The target is PTS sugar transporter subunit IIB.

Target sequence: MYILLCCAAGMSTSMVVRKMQEEAMKQGKDYKIKAVDSELVKLEIKNADVVLIGPQVKYLFPAVQFLAKSYDIPVAIIEQRDYGMCDGLKVLKQAEQLVLA

Starting binder sequence: SIAKAFLGKFKGMPRVRNILRILGHAIKKQFEDDEDEARESAKAMLKIIADLNGLSFSKLAPYLDDFVKYILALRPGDDDDN

Predicted structure:
Amino acid sequence: MYILLCCAAGMSTSMVVRKMQEEAMKQGKDYKIKAVDSELVKLEIKNADVVLIGPQVKYLFPAVQFLAKSYDIPVAIIEQRDYGMCDGLKVLKQAEQLVLA
Amino acid sequence: SIAKAFLGKFKGMPRVRNILRILGHAIKKQFEDDEDEARESAKAMLKIIADLNGLSFSKLAPYLDDFVKYILALRPGDDDDN
């Protein structure tokens, strides 16, 4: 499963991604987890299975969802609390629940 | 109406007009009456629409204020007769 995270330009989500990768490894799951900024999301979205949007850039949700529709890719906004706490388990579960729909 | 006035500016570009209508409703659904979020979302959307139609954003940027007014004036199910 390829999980794509979108954040604001110049903003780093490396801690959230690292925590998600750690949780996937603990569960024995071979996931690809990558963060890109808003400028690059349109280039990567076609390869993703799910897109999560950082809460500071939730204004991108309609645009990203529009781009994702042609590829039938689910999109959601990461909960502010989970992002702020770098709760890799909860963010990872959110991505999995969107794909299992 | 605000909707007819705004969408009427794009009579010569019916693909752009239809995309603006669809995405304007999506922005309204997500952010309702939050003008600041609607404006940031509308700006991002105009960049995508320009890119999809081979236009620079500078060609669509002058319509941003009108697009935001259009979005805020929308009501559920209100995209006029058609």

Nothing here is measured: every structure and outcome is a computed prediction.

Round 1. Will the target be bound less tightly after I19Q?

Prediction: No, it is expected to be bound more tightly, and this variant becomes the running best. On binder helix 2, Ile19 only grazes target Phe66. Gln19 makes no lasting contact, but binder Ile48 now meets that ring, so the benefit may be indirect, with a polar side chain better suited to the rim of the interface.

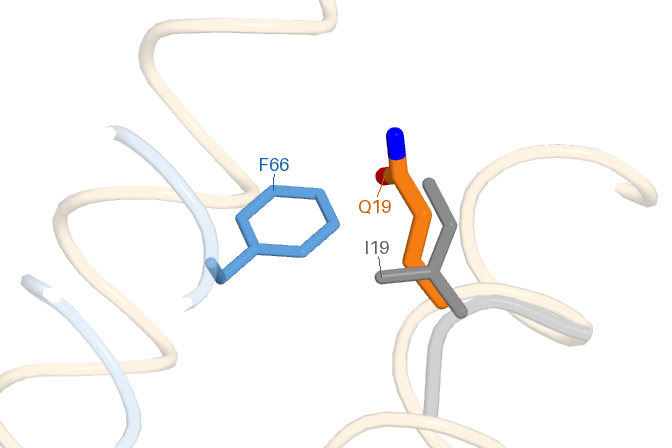
I19Q near target Phe66, with the old side chain in gray, the new one in orange and the target in blue. In every panel, a dashed line is a polar contact in that particular model; the discussion ignores those that don't recur across predictions.

Round 2. Could you tell me whether D51Y improves this binder's affinity for the target?

Prediction: No, computed affinity is about steady, and the change is not kept. Asp51, on binder helix 3, forms a salt bridge with target Lys42. Tyr51 touches the lysine without pairing charges, and binder Ile48 leaves target Phe66. A broad ring against the lysine's hydrocarbon stem may offset these losses.

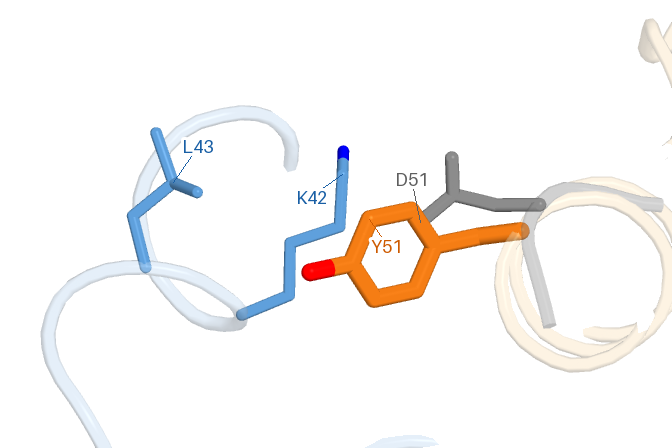
D51Y with target Lys42 and Leu43.

Round 3. What happens to binding of the target when the binder carries Q30I?

Prediction: Binding is expected to deteriorate, so Gln30 stays. On binder helix 2, it lies against target Phe61 and Pro62. With isoleucine, the complex cannot be modelled reliably, so it is only a guess that the shorter, branched side chain fits this surface less well.

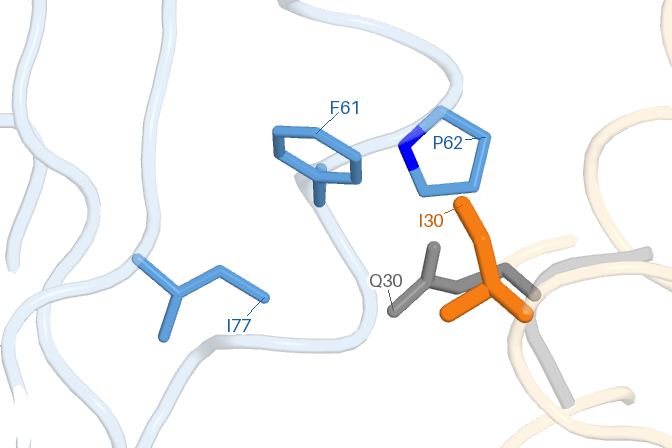
Q30I with target Phe61, Pro62 and Ile77.

Round 4. Will the target be bound less tightly after I27N?

Prediction: Yes, the modelled grip is looser. Ile27, on binder helix 2, rests on target Pro62, while the asparagine variant has no dependable placement. A proline ring offers an amide no hydrogen-bond partner, which probably favors a nonpolar neighbor.

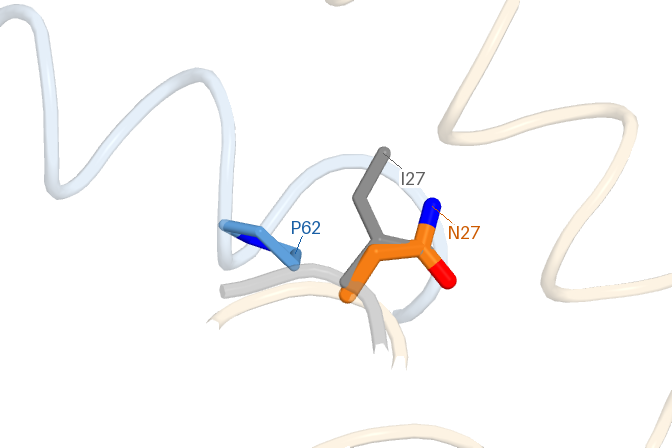
I27N beside target Pro62.

Round 5. I'd be obliged if you could tell me whether E37W improves affinity for the target.

Prediction: No, predicted affinity holds roughly steady, and Glu37 remains on binder helix 3. The glutamate touches target Lys58. Tryptophan reaches both Lys58 and the adjacent Tyr59, but binder Ile48 loses target Phe66, and the gain and loss may cancel.

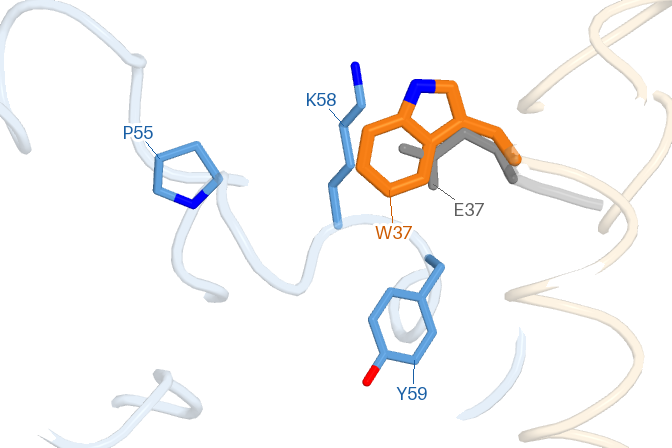
E37W with target Pro55, Lys58 and Tyr59.

Round 6. What happens to binding when the binder carries E40V?

Prediction: Binding is predicted to deteriorate. Glu40, on binder helix 3, lies against target Tyr59; with valine, the binder's position is uncertain. Valine may be too short to cover the ring, and its branching next to the backbone is generally unfavorable in a helix.

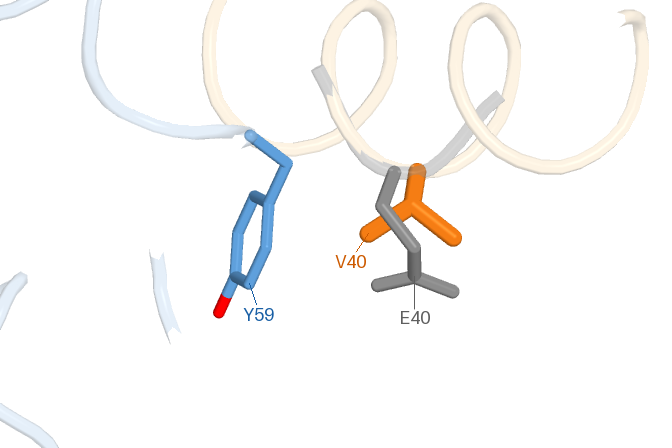
E40V beside target Tyr59.

Round 7. Will the target be bound less tightly after E40K?

Prediction: No, tighter binding is predicted, and E40K joins I19Q in the running best. Binder Lys40 touches target Tyr59 just as glutamate does, so the contacts alone do not explain the gain. Unlike valine, both offer the ring a flexible stem, and lysine's extra length or positive charge may suit the surroundings better.

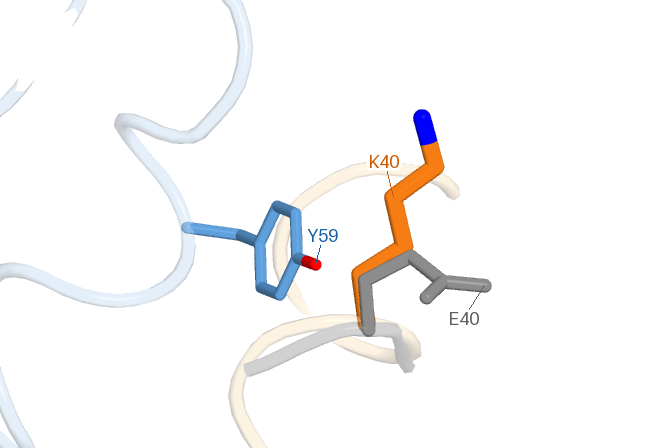
E40K beside target Tyr59.

Round 8. Would you tell me whether S41I improves affinity for the target?

Prediction: No, computed affinity drops sharply. Ser41, on binder helix 3, nestles against target Tyr59 and hydrogen-bonds to its backbone. The isoleucine variant yields no trustworthy arrangement. Isoleucine has no hydroxyl to make that bond, and its bulk probably crowds a spot where the proteins come close.

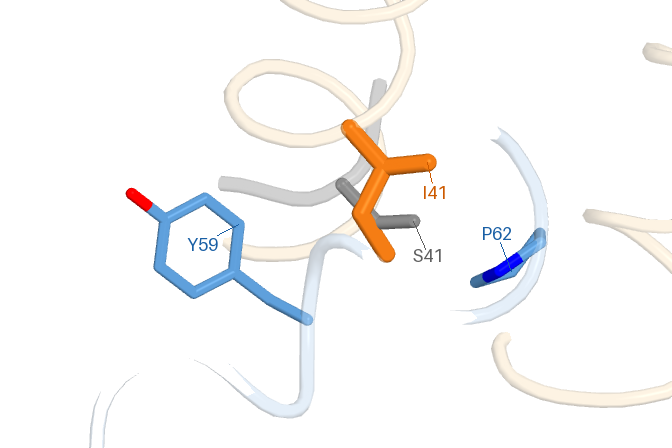
S41I with target Tyr59 and Pro62.

Round 9. What becomes of binding when the binder carries F31Y?

Prediction: Binding is expected to deteriorate badly. Phe31, on binder helix 2, spans target Lys58, Tyr59 and Pro62. Tyrosine adds only a hydroxyl, yet the binder can no longer be placed with confidence. The ring may sit too snugly to leave room, or a polar partner, for that group.

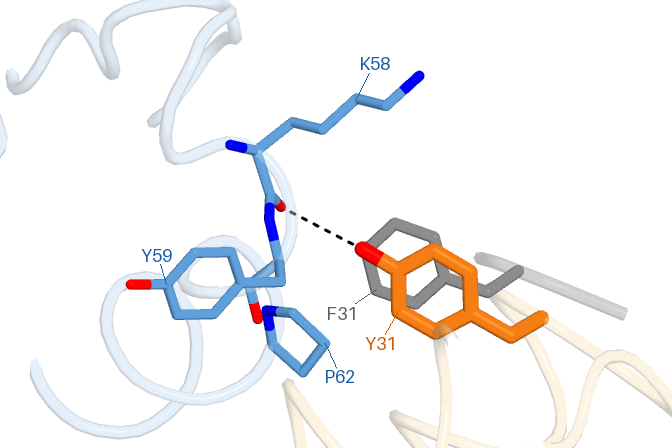
F31Y with target Lys58, Tyr59 and Pro62.

Round 10. Will the target be bound less tightly after E37V?

Prediction: No, it is modelled as bound about equally tightly, and the running best stands. Binder Glu37 touches target Lys58, whereas Val37 touches target Tyr59. One contact appears to substitute for the other.

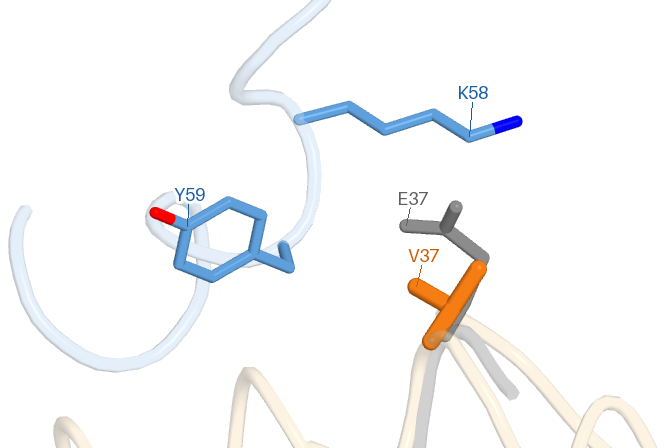
E37V with target Lys58 and Tyr59.

Round 11. May I ask whether L23K improves affinity for the target?

Prediction: No, expected affinity is about the same, so Leu23 stays on binder helix 2. Both side chains lean on target Phe66, lysine presumably through its hydrocarbon stem. Binder Gln19 and Met45 also gain contact with that ring, while binder Glu37 loses target Lys58, a reshuffle with no evident net benefit.

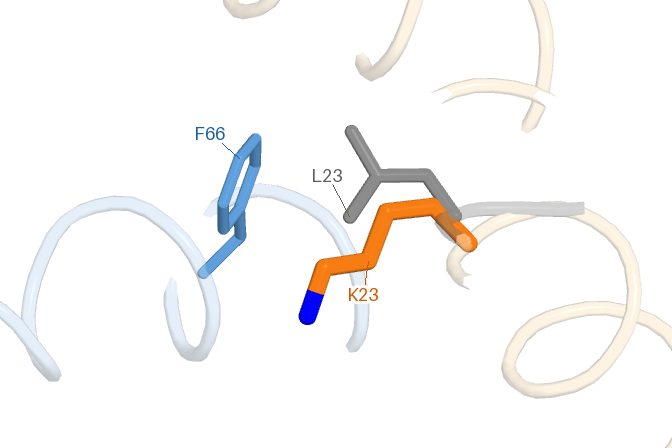
L23K beside target Phe66.

Round 12. What happens to binding when the binder carries E37S?

Prediction: Modelled binding deteriorates. Binder Ser37 gives up the glutamate's contact with target Lys58 and merely brushes target Tyr59. Since tryptophan and valine are tolerated here, the likely problem is lost contact surface rather than lost charge.

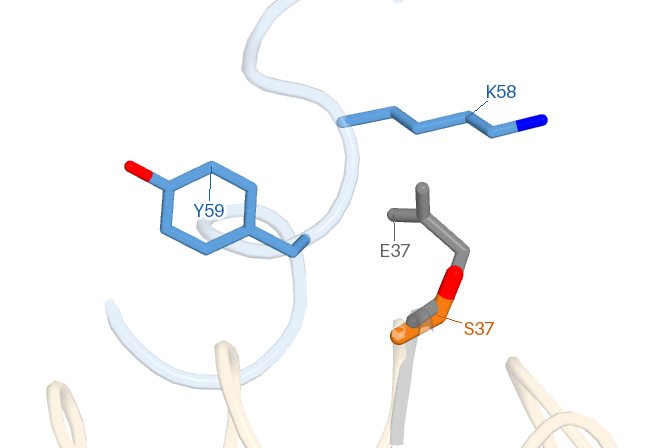
E37S with target Lys58 and Tyr59.

Round 13. Will the target be bound less tightly after M45S?

Prediction: No, far tighter binding is expected, and the running best becomes I19Q+E40K+M45S. Met45, on binder helix 3, presses on target Pro62 and Ala63, while serine only skims Ala63. The new contacts arise on binder helix 2, where Gln19 and Ile22 reach target Phe66 and Leu23 reaches target Pro62. Removing the bulky methionine plausibly lets that helix settle closer.

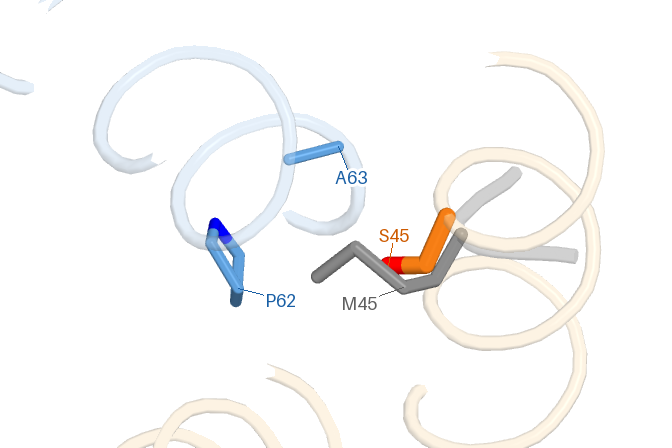
M45S with target Pro62 and Ala63.

Round 14. Could you say whether L23Y improves affinity for the target?

Prediction: No, predicted affinity falls steeply. Binder Leu23 now touches both Pro62 and Phe66 of the target, and the tyrosine variant finds no convincing fit. A wide, rigid ring may not go where leucine does. Flexible lysine is tolerated in round 11, although that binder still has Met45.

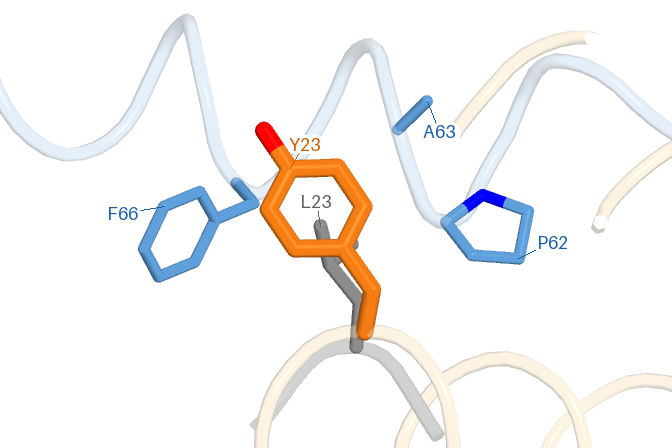
L23Y with target Pro62, Ala63 and Phe66.

Round 15. How does binding fare when the binder carries S41M?

Prediction: Computed binding deteriorates greatly. Binder Met41 touches target Tyr59 and Pro62 but lacks serine's hydrogen bond to the Tyr59 backbone. Binder Phe31 also loses its hold on target Lys58, Tyr59 and Pro62, suggesting that methionine pushes it aside. A new hydrogen bond from binder Gln30 to the backbone of target Lys58 apparently cannot compensate.

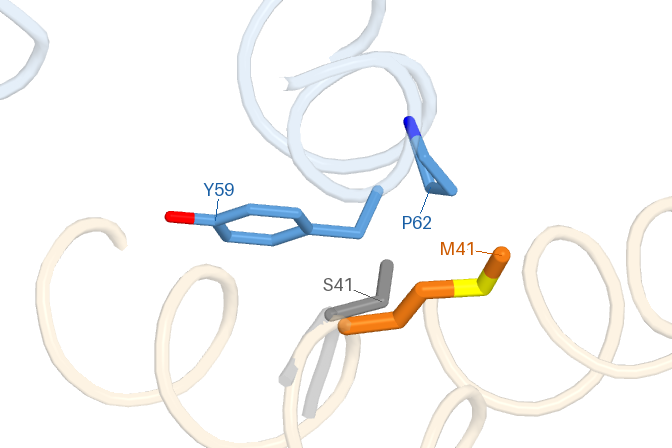
S41M with target Tyr59 and Pro62.

Round 16. Will the target be bound less tightly after E37R?

Prediction: Yes, weaker binding is expected. Binder Arg37 touches target Lys58 as glutamate does, but brings a positive charge close to the lysine's own. Repulsion is the likely cost, given that uncharged tryptophan and valine do no apparent harm.

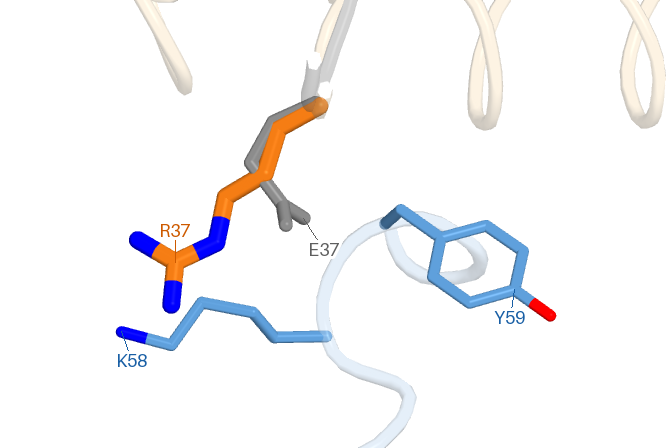
E37R with target Lys58 and Tyr59.

Round 17. I'd be grateful to know whether D51V improves affinity for the target.

Prediction: No, modelled affinity drops. Binder Val51 still touches target Lys42, but the aspartate's salt bridge is gone. Tyrosine gives up the same bridge at no clear cost in round 2, so valine may offer too little surface in exchange.

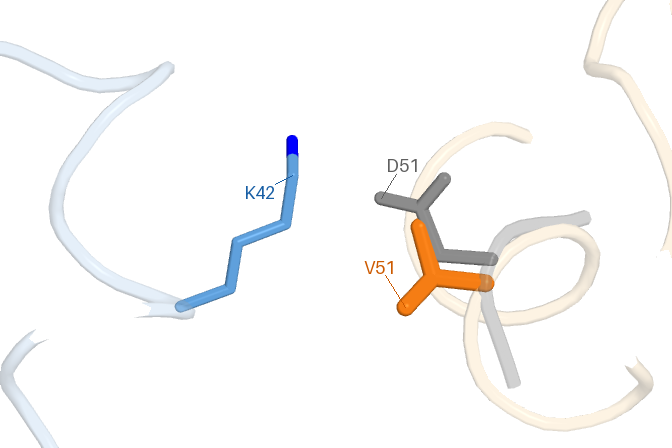
D51V beside target Lys42.

Round 18. What happens to binding when the binder carries E37L?

Prediction: Binding is expected to stay about level, and Glu37 is retained. Binder Leu37 preserves the contact with target Lys58 without any charge, again suggesting that this position needs enough side chain to reach the target more than it needs an acid.

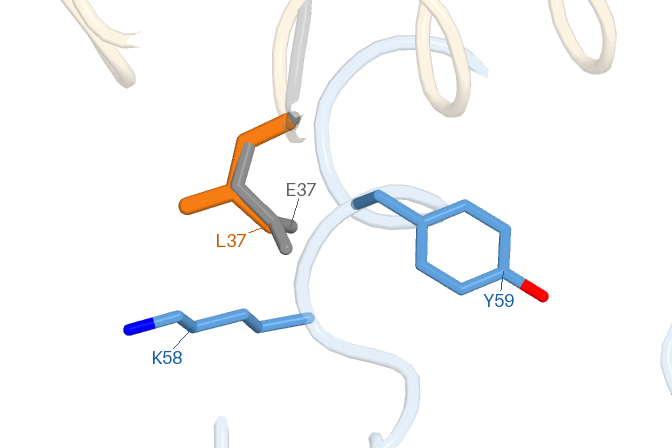
E37L with target Lys58 and Tyr59.

Round 19. Will the target be bound less tightly after I27V?

Prediction: No, predicted binding is about equally tight, and the running best keeps Ile27. Binder Val27 is one carbon smaller but still rests on target Pro62. Set beside the asparagine result, this suggests that nonpolar character matters more here than exact size.

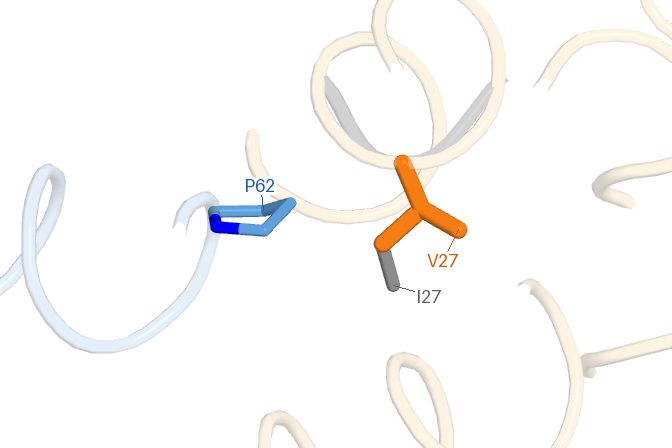
I27V beside target Pro62.

Which variant ranks highest overall? It is I19Q+E40K+M45S, which is predicted to bind far better than the starting binder, through a confidently modelled interface.

Final binder sequence: SIAKAFLGKFKGMPRVRNQLRILGHAIKKQFEDDEDEARKSAKASLKIIADLNGLSFSKLAPYLDDFVKYILALRPGDDDDN

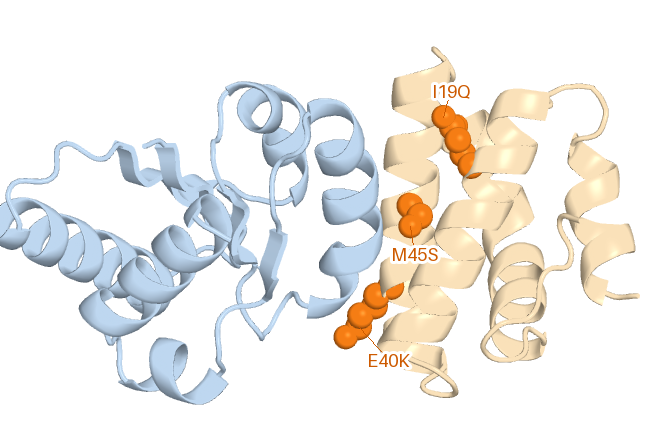
The whole final complex, with the target in pale blue, the binder in pale orange and the side chains changed by I19Q+E40K+M45S as orange spheres.

What does this target want from a binder?

The predictions favor close, largely nonpolar contact along the target's helical surface from Lys58 to Phe66. On binder helix 2, that means phenylalanine at 31 against target Lys58, Tyr59 and Pro62, glutamine at 30 against target Phe61 and Pro62, and isoleucine or valine at 27 on the same proline. Binder Leu23 bridges target Pro62 and Phe66, and binder Gln19, Ile22 and Leu52 also gather around the Phe66 ring.

On binder helix 3, they favor small residues at 41 and 45: Ser41 bonds to the backbone of target Tyr59, and Ser45 seems to make room for helix 2 to approach. Lysine does best of the residues tried at binder position 40, while position 37 accepts glutamate, leucine, valine or tryptophan. Salt bridges from binder Lys47 to target Glu39 and from binder Asp51 to target Lys42 complete the modelled interface.

In the binder, the predictions argue against bulk at 41 or 45, tyrosine at 23 or 31, asparagine at 27, isoleucine at 30, valine at 40 or 51, and either a very small side chain or a positive charge at 37.